Designing a nanobody against ribosomal protein uL23

The target is large ribosomal subunit protein uL23 from Desulfobulbales: MKNIYSVLQGPCLTEKAALMQEENGKIVFKVHRKANKIEVKNAVELMFNVKVKDVKTVTLRGKKKRVGKTVGFTNDWKKAYVTLSEGTINFADEL

The starting nanobody, numbered sequentially along its chain: QVQLVETGGGLVQPGGSLRLSCAASGFTFSRSLMGWARQVPGKGLEWVSYINSAGKTAYQDSVKGRFTISRDNAKSTVYLQMNSLKPEDTAVYYCATLYFSGYPSDLRDSWGQGTQVTVSS

A model of the two together, with the target as the first chain:
């Protein structure tokens, strides 16, 4: 059983994600690359006290990156597109 | 600086009770997801219980009915009441938080230093 603290890694606050929120009502999260849809649903519902209708995930590959004198790769990461059936989430004013 | 300080651990006989406390500072406690995890000797960390900002709780199956998590937002403190303790409950218990930080708001985790609970005859 995965630790809920490791499932959600934060909101995905790109301009594209903001447009998805406005047009489609989907909230975008960065999540752990090994998290599944059920784990994401449970974590979002518990953290934000909402009901999740649907979760869709996409795994994104890490990219080659130069850090100082070394070359490495960013880790693979996962986006979750979350649709709510009850409640709302607003990262800027979440109370 | 985020700080989580656990107290209340100790040695107790099987069937006994302990109450753990975790005093928190450095973040907006009332909006946080608080919880307890434990490090059993020879095993990895495992979650024990969570409580969200609205007071909704969750428990690992092995502790349901024996452990109760609660929070006091006025004191920025989370508690774990542990009853009917068993030898397999022996572990270092860590308080943990998932909280809002920064601008734009971001979710971050932080952990305490842990408190030892030993259940032994």
């Amino acid at each position: 059983m995965k630790n809920i603290y490791s499932v959600l890694q934060g909101p995905c606050l790109t301009e594209k994600a903001a447009l998805m929120q406005e047009e489609n009502g989907k909230i975008v999260f960065k999540v752990h690359r090994k998290a599944n849809k059920i784990e994401v649903k449970n974590a979002v519902e518990l953290m934000f006290n909402v009901k999740v209708k649907d979760v869709k995930t996409v795994t994104l590959r890490g990219k080659k990156k130069r850090v100082g004198k070394t070359v490495g790769f960013t880790n693979d990461w996962k986006k979750a597109y979350v649709t709510l059936s009850e409640g709302t989430i607003n990262f800027a004013d979440e109370l | 600086q985020v700080q989580l300080v656990e107290t209340g651990g100790g040695l107790v006989q099987p069937g006994g009770s302990l109450r753990l406390s975790c005093a928190a500072s450095g973040f907006t406690f009332s909006r946080s997801l608080m919880g307890w995890a434990r490090q059993v000797p020879g095993k990895g960390l495992e979650w024990v219980s969570y409580i969200n900002s609205a007071g909704k709780t969750a428990y690992q199956d092995s502790v349901k009915g024996r452990f109760t998590i609660s929070r006091d937002n006025a004191k920025s403190t989370v508690y774990l009441q542990m009853n009917s303790l068993k030898p397999e409950d022996t572990a270092v218990y860590y308080c943990a938080t998932l909280y809002f930080s920064g601008y734009p708001s971001d979710l971050r985790d932080s952990w305490g230093q842990g408190t030892q609970v030993t259940v032994s005859s």

Every structure and outcome here is a computed prediction, and none comes from a laboratory measurement.

1. What happens when the nanobody takes Y50P and A58D together? Its Tyr50, in CDR2, hydrogen-bonds to target Asn3 and the Ile4 backbone and rests against Ile4, Tyr5 and Leu46, while its Ala58 has no steady contact. The variant scores far above the start and becomes the template, the design on which further substitutions are made. Pro50 keeps the nonpolar contacts without the hydrogen bonds, and Asp58 stays off the target. Binder Trp36 and Trp47 gain backbone hydrogen bonds to target Tyr5 and Lys2, respectively, while binder Leu33 loses some contacts. The compact proline may let the surfaces settle differently, though this trial cannot separate the two substitutions.

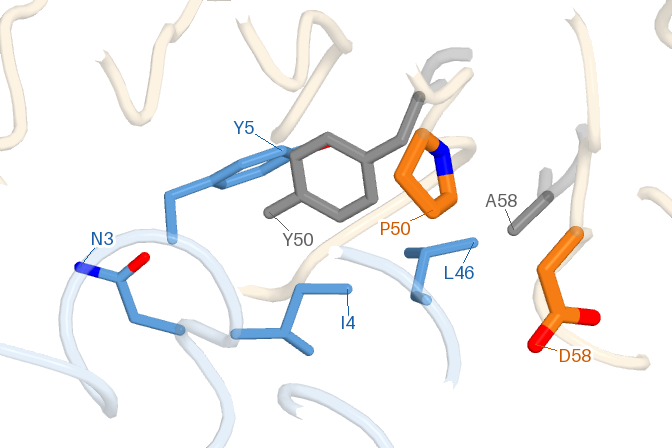
Y50P and A58D are shown with target Asn3, Ile4, Tyr5 and Leu46, with old side chains in gray, new ones in orange and target residues in blue. These views use one predicted model apiece and draw its polar contacts as dashes; the text counts only contacts that most of the models share.

2. How does G35N fare in CDR1, where the binder's glycine only grazes target Tyr5? It ranks far lower than the template, and the nanobody can no longer be placed on the target with confidence. Glycine has no side chain, so a plausible reading is that asparagine crowds the space beside the tyrosine.

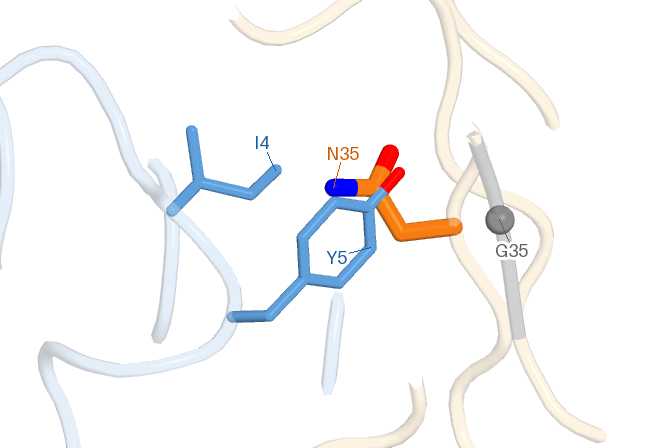
G35N is overlaid on the template's pose beside target Ile4 and Tyr5.

3. What do two valines, A96V and L98V, do in CDR3? Binder Ala96 lies against target Tyr5, and binder Leu98 against target Met47. The pair scores far below the template and yields no reliable complex. Valine branches close to the backbone, so it could be too wide at position 96 or too short at 98, despite keeping both sites nonpolar.

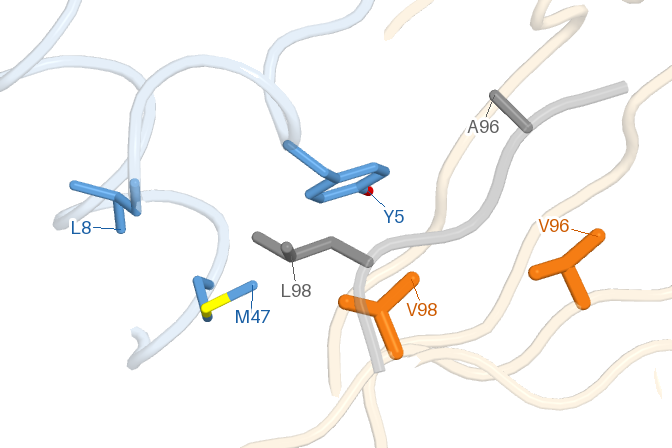
A96V and L98V appear with target Tyr5, Leu8 and Met47.

4. Where does L33V with G102E rank? In CDR1, Leu33 touches target Tyr5 and Leu46, and in CDR3, Gly102 just brushes target Leu95. It ranks much lower, with no dependable arrangement to inspect. Shortening the leucine may loosen a hydrophobic contact, while replacing glycine with glutamate adds charge and restricts the loop. Either could be responsible.

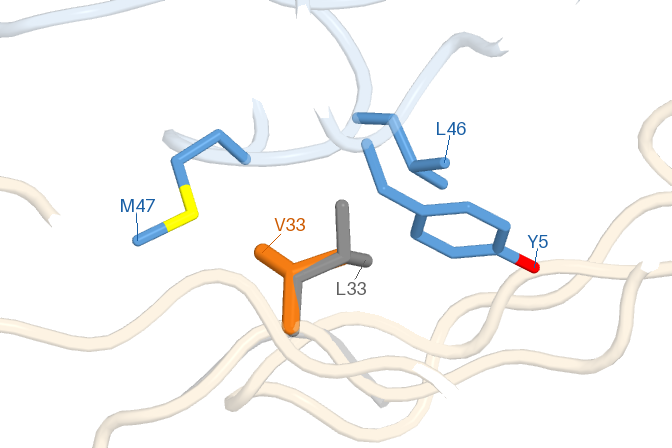
L33V is superimposed on the template's pose near target Tyr5, Leu46 and Met47.

5. What if P50L puts leucine where the binder's proline meets target Ile4, Tyr5 and Leu46? This single substitution scores far below the template, and the docking becomes uncertain. Leucine is chemically suited to such neighbors, which suggests that proline's compact shape or constrained backbone matters more here than hydrophobicity alone.

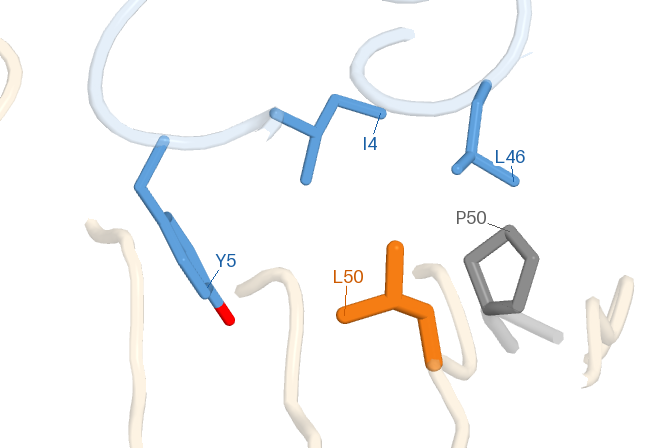
P50L is shown among target Ile4, Tyr5 and Leu46.

6. How do K56R, L98F and Y103P work out together? Lys56 in CDR2 sits near the like charge of target Lys51, while CDR3's Leu98 and Tyr103 contact target Met47 and Leu95, respectively. The combination ranks far lower, and no trustworthy pose emerges. Phenylalanine might crowd its site, or proline might bend the loop while removing an aromatic contact, but the loss cannot be assigned to any one substitution.

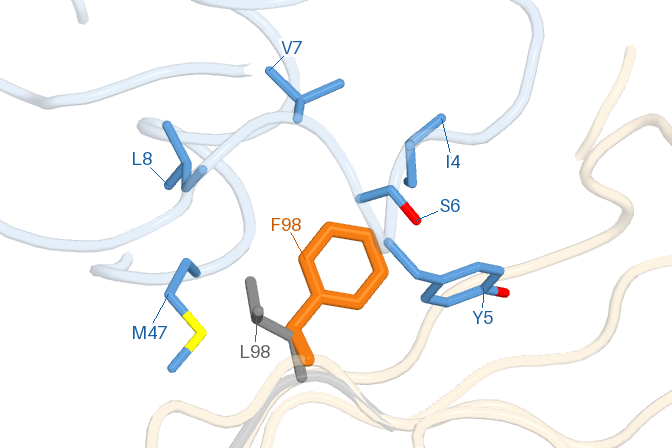
L98F is laid over the template's pose, with target Tyr5, Leu8 and Met47 among the residues drawn.

7. What is the effect of D109H, given that CDR3's Asp109 touches target Ser6 and hydrogen-bonds to it? The variant scores below the template. His109 lies against target Tyr5 and Ser6, but the hydrogen bond is gone. Binder Trp47 also loses its backbone bond to target Lys2, and binder Leu107 its packing against target Gln9. The ring's added contact apparently does not repay the loss of a carboxylate that pairs well with serine.

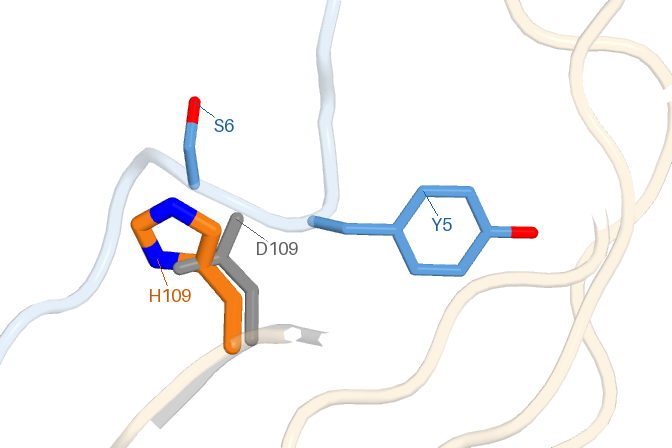
D109H appears beside target Tyr5 and Ser6.

8. What comes of enlarging an aromatic ring with F100W? The binder's Phe100, in CDR3, rests against target Met47 and Glu94. Tryptophan ranks higher, and this variant becomes the template. Trp100 keeps target Met47 and trades Glu94 for Pro11, Phe48 and Phe91. Its broader ring probably covers this hydrophobic patch more fully, and with only one substitution in play, the gain belongs to it.

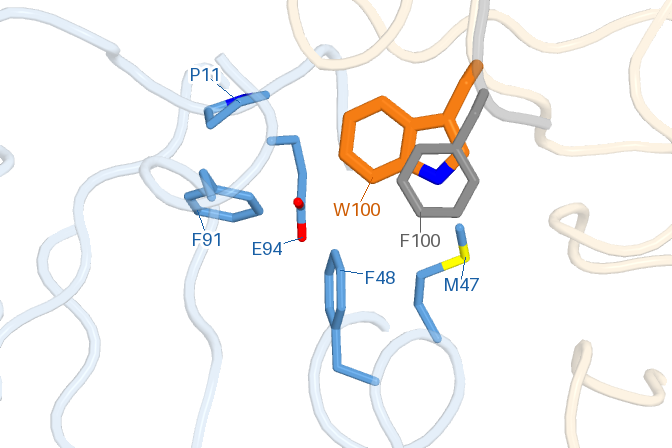
F100W is shown with target Pro11, Met47, Phe48, Phe91 and Glu94.

9. How does the template respond to K56R, Y59S and D106N? In CDR2, Lys56 skims target Glu45, Leu46 and Asn49, while binder Tyr59 has no lasting contact. In CDR3, Asp106 lightly touches target Gln9 and Gly10. The trio scores above the template and is carried forward. Arg56 hydrogen-bonds to the backbone of target Glu45 and leans on Leu46, though it lies near the positive Lys51. Binder Ser59 and Asn106 add no contacts, and Pro50 loses its packing against target Ile4. Arginine's reach is a tempting explanation, but it is not tested alone.

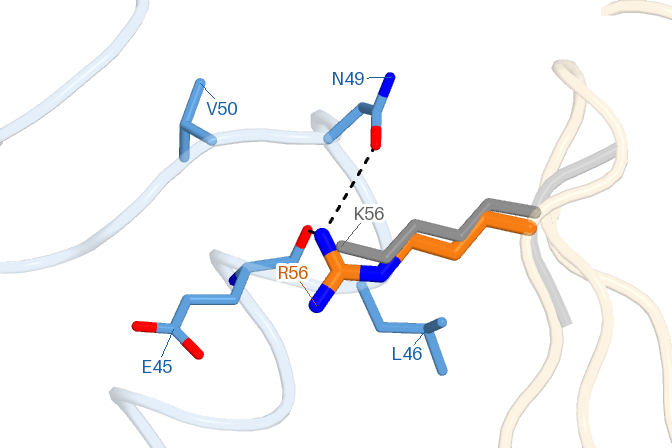
K56R is drawn with target Glu45, Leu46, Asn49 and Val50.

10. What does an aromatic ring do at another CDR3 site, through L107Y? Leu107 lies along target Leu8, Gln9 and Gly10, and its backbone hydrogen-bonds to that of Gln9. The result ranks far lower, leaving the nanobody without a convincing placement. Tyrosine may be too bulky to fit while the two backbones stay close enough to pair.

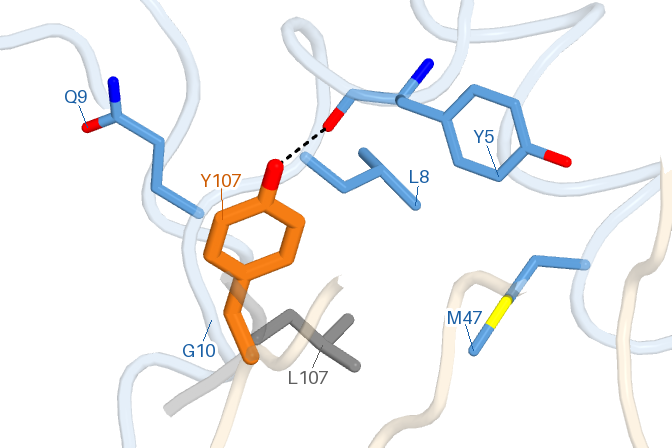
L107Y appears with target Tyr5, Leu8, Gln9, Gly10 and Met47.

11. What follows from L98M, Y103E and L107I, all in CDR3? Leu98 now only grazes target Tyr5, Leu8 and Met47. Binder Tyr103 hydrogen-bonds to the backbones of target Phe91 and Ala92 and contacts Phe91, Glu94 and Leu95, while binder Leu107 runs along target Leu8 to Gly10. The variant scores far below the template. Met98 fits more closely against its neighbors, Ile107 keeps leucine's contacts, binder Arg56 gains a salt bridge to target Glu45, and binder Trp100 gains a hydrogen bond to target Glu94. The new Glu103, however, hardly reaches target Leu95 and loses the rest. Exchanging a well-anchored ring for a negative charge near the target's acidic tail may outweigh all those gains.

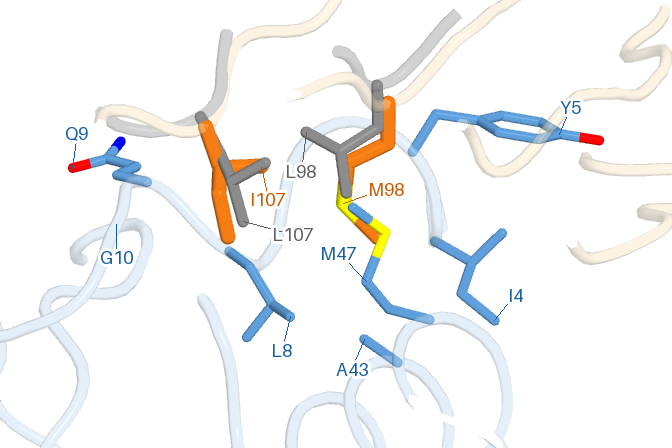
L107I and L98M are shown with target residues including Tyr5, Leu8, Gln9, Gly10 and Met47.

12. Where do L33Y, L98E and S105M leave the design? Binder Leu33 contacts target Leu46. In CDR3, Leu98 brushes target Tyr5, Leu8 and Met47, and binder Ser105 brushes target Gln9 to Pro11 and Leu13. They leave it ranked much lower, with no credible complex. A charge in the nonpolar surroundings of position 98 could be costly, as could the extra bulk at the other two sites.

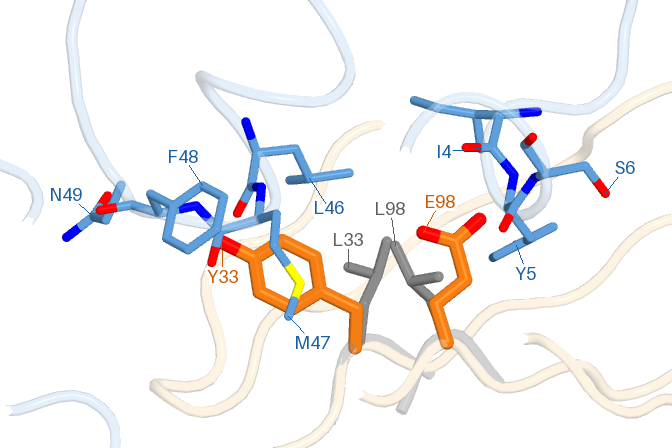
L33Y and L98E are overlaid on the template's pose near target Tyr5, Leu46, Met47 and their neighbors.

13. How about A96M with L98D? The binder's small Ala96 sits against target Tyr5, and its Leu98 lightly meets target Tyr5, Leu8 and Met47. This pair scores far below the template, and its position on the target is unresolved. Methionine may overfill the space by the tyrosine, and aspartate would have to shed water with no obvious positive partner in return.

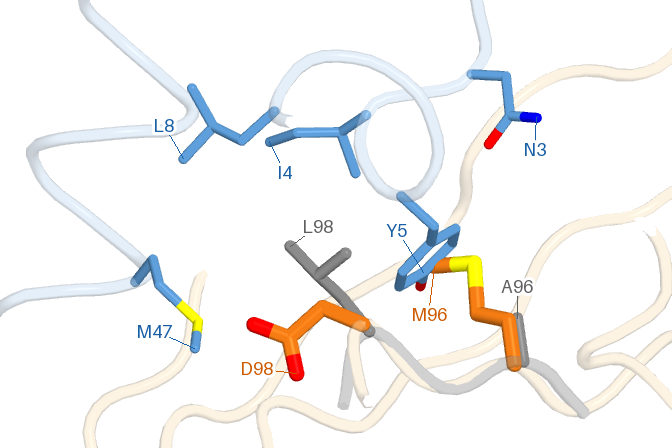
A96M and L98D are set onto the template's pose with target Asn3, Ile4, Tyr5, Leu8 and Met47.

14. What happens in CDR2 with P50R and R56N? Pro50 contacts target Tyr5 and Leu46, while binder Arg56 touches that same leucine and bonds to the backbone of target Glu45. The design ranks far lower, without a pose firm enough to interpret. A long, charged residue at 50 would conflict with the apparent preference for compactness there, and asparagine at 56 may fall short of the target's backbone.

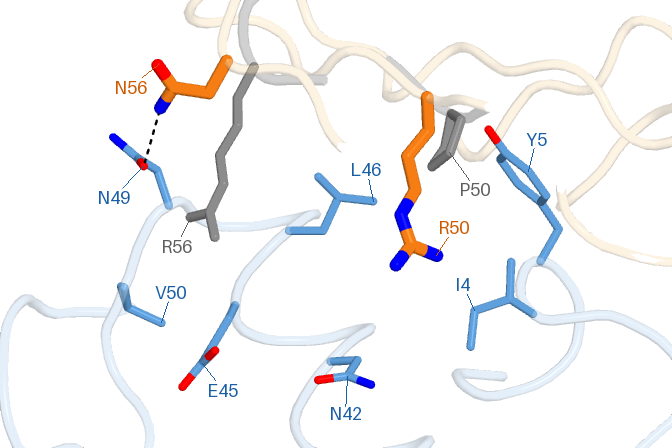
P50R and R56N appear with target residues including Ile4, Tyr5, Glu45 and Leu46.

15. How do L33I and Y103H compare with the template? Binder Leu33 rests on target Leu46, and binder Tyr103 engages target Phe91, Ala92, Glu94 and Leu95. Together they score far below it, and the binding geometry is uncertain. Isoleucine branches differently from leucine, and histidine lacks tyrosine's reach and hydroxyl, so either might spoil a close fit despite the family resemblance.

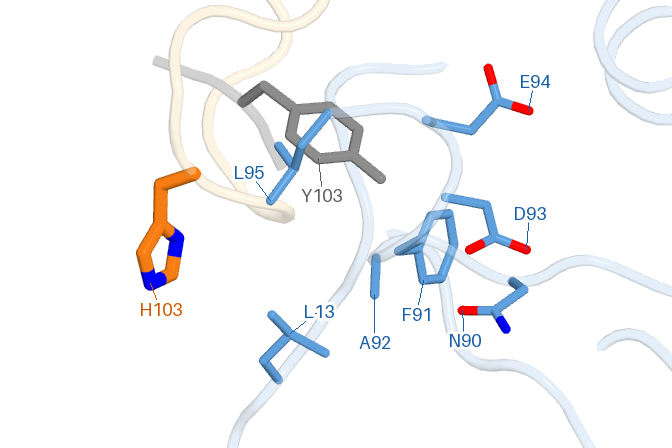
Y103H is drawn with target Leu13 and the stretch from Asn90 to Leu95.

16. What does L33Q do on its own, replacing the CDR1 leucine that meets target Leu46? It ranks far lower, and no reliable docking is found. Here the loss can be assigned to position 33. A polar amide is probably a poor partner for the target's leucine, although there are no dependable new contacts to confirm this.

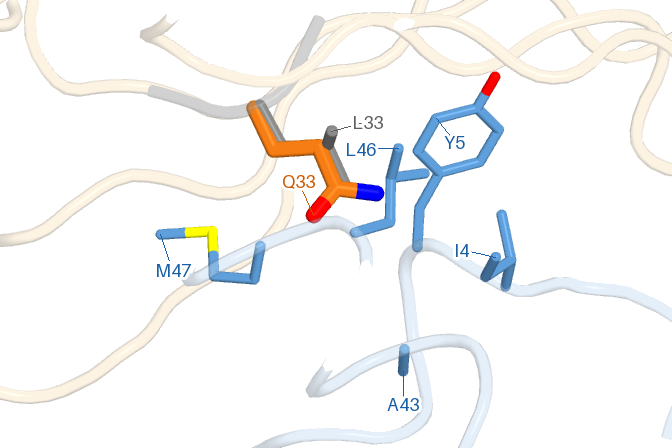
L33Q is superimposed on the template's pose beside target Ile4, Tyr5, Ala43, Leu46 and Met47.

17. What results from combining L33I, G35S and L98S? In CDR1, Leu33 touches target Leu46 and Gly35 skims target Tyr5, while CDR3's Leu98 sits loosely by target Tyr5, Leu8 and Met47. The variant scores far below the template and cannot be confidently positioned. Serine adds bulk at 35 and removes nonpolar surface at 98, and isoleucine reshapes 33, so several causes are possible.

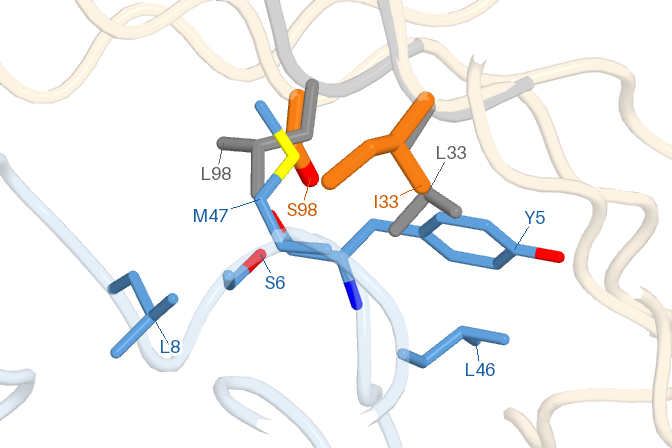
L33I and L98S are laid over the template's pose with target Tyr5, Ser6, Leu8, Leu46 and Met47.

18. How do two histidines, R56H and L107H, fare? Binder Arg56 bonds to the backbone of target Glu45 and touches Leu46, while binder Leu107 lines target Leu8 to Gly10 and pairs backbones with Gln9. The design ranks much lower, with no well-defined complex. Histidine may lack the reach needed at 56, or be too polar and rigid at 107, where tyrosine's ring also fares poorly.

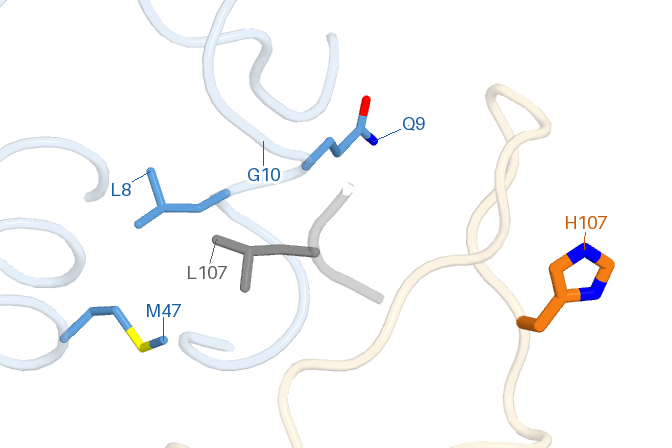
L107H is shown beside target Leu8, Gln9, Gly10 and Met47.

The best design overall is the template from trial 9, carrying Y50P, K56R, A58D, Y59S, F100W and D106N. It ranks far higher than the start, and its interface is predicted with moderate confidence.

Its sequence is: QVQLVETGGGLVQPGGSLRLSCAASGFTFSRSLMGWARQVPGKGLEWVSPINSAGRTDSQDSVKGRFTISRDNAKSTVYLQMNSLKPEDTAVYYCATLYWSGYPSNLRDSWGQGTQVTVSS

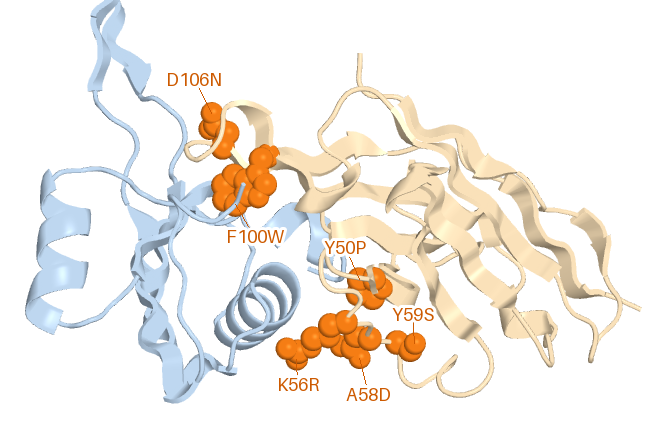
The final complex shows the target in pale blue and the binder in pale orange, with side chains that differ from the start as orange spheres.

For this target, the predictions favor a close, largely nonpolar fit. Around target Tyr5 and Leu46, they prefer compact binder residues, namely Gly35, Pro50 and Ala96, along with leucine at 33. The nanobody's framework residues Trp36, Trp47 and Trp111 add contacts along target Asn3 to Tyr5. Large rings suit other sites: binder Trp100 covers target Pro11, Met47, Phe48 and Phe91, and binder Tyr103 lies against the target's tail and hydrogen-bonds to its backbone. Binder Leu107 pairs backbones with target Gln9, while polar side chains supply further hydrogen bonds, from Asp109 to target Ser6 and from binder Arg31, Asn52 and Arg56 to the target's backbone.

The predictions disfavor glutamine at binder position 33, asparagine at 35, leucine at 50, tyrosine at 107 and histidine at 109, each tested alone. They also lean toward keeping Ala96, Leu98 and Tyr103, since every variant that replaces one ranks far lower, though always alongside other substitutions. Added bulk is favored where a broad hydrophobic patch can receive it, as at position 100, while extra contacts gained at the expense of established hydrogen bonds do not reliably raise the ranking.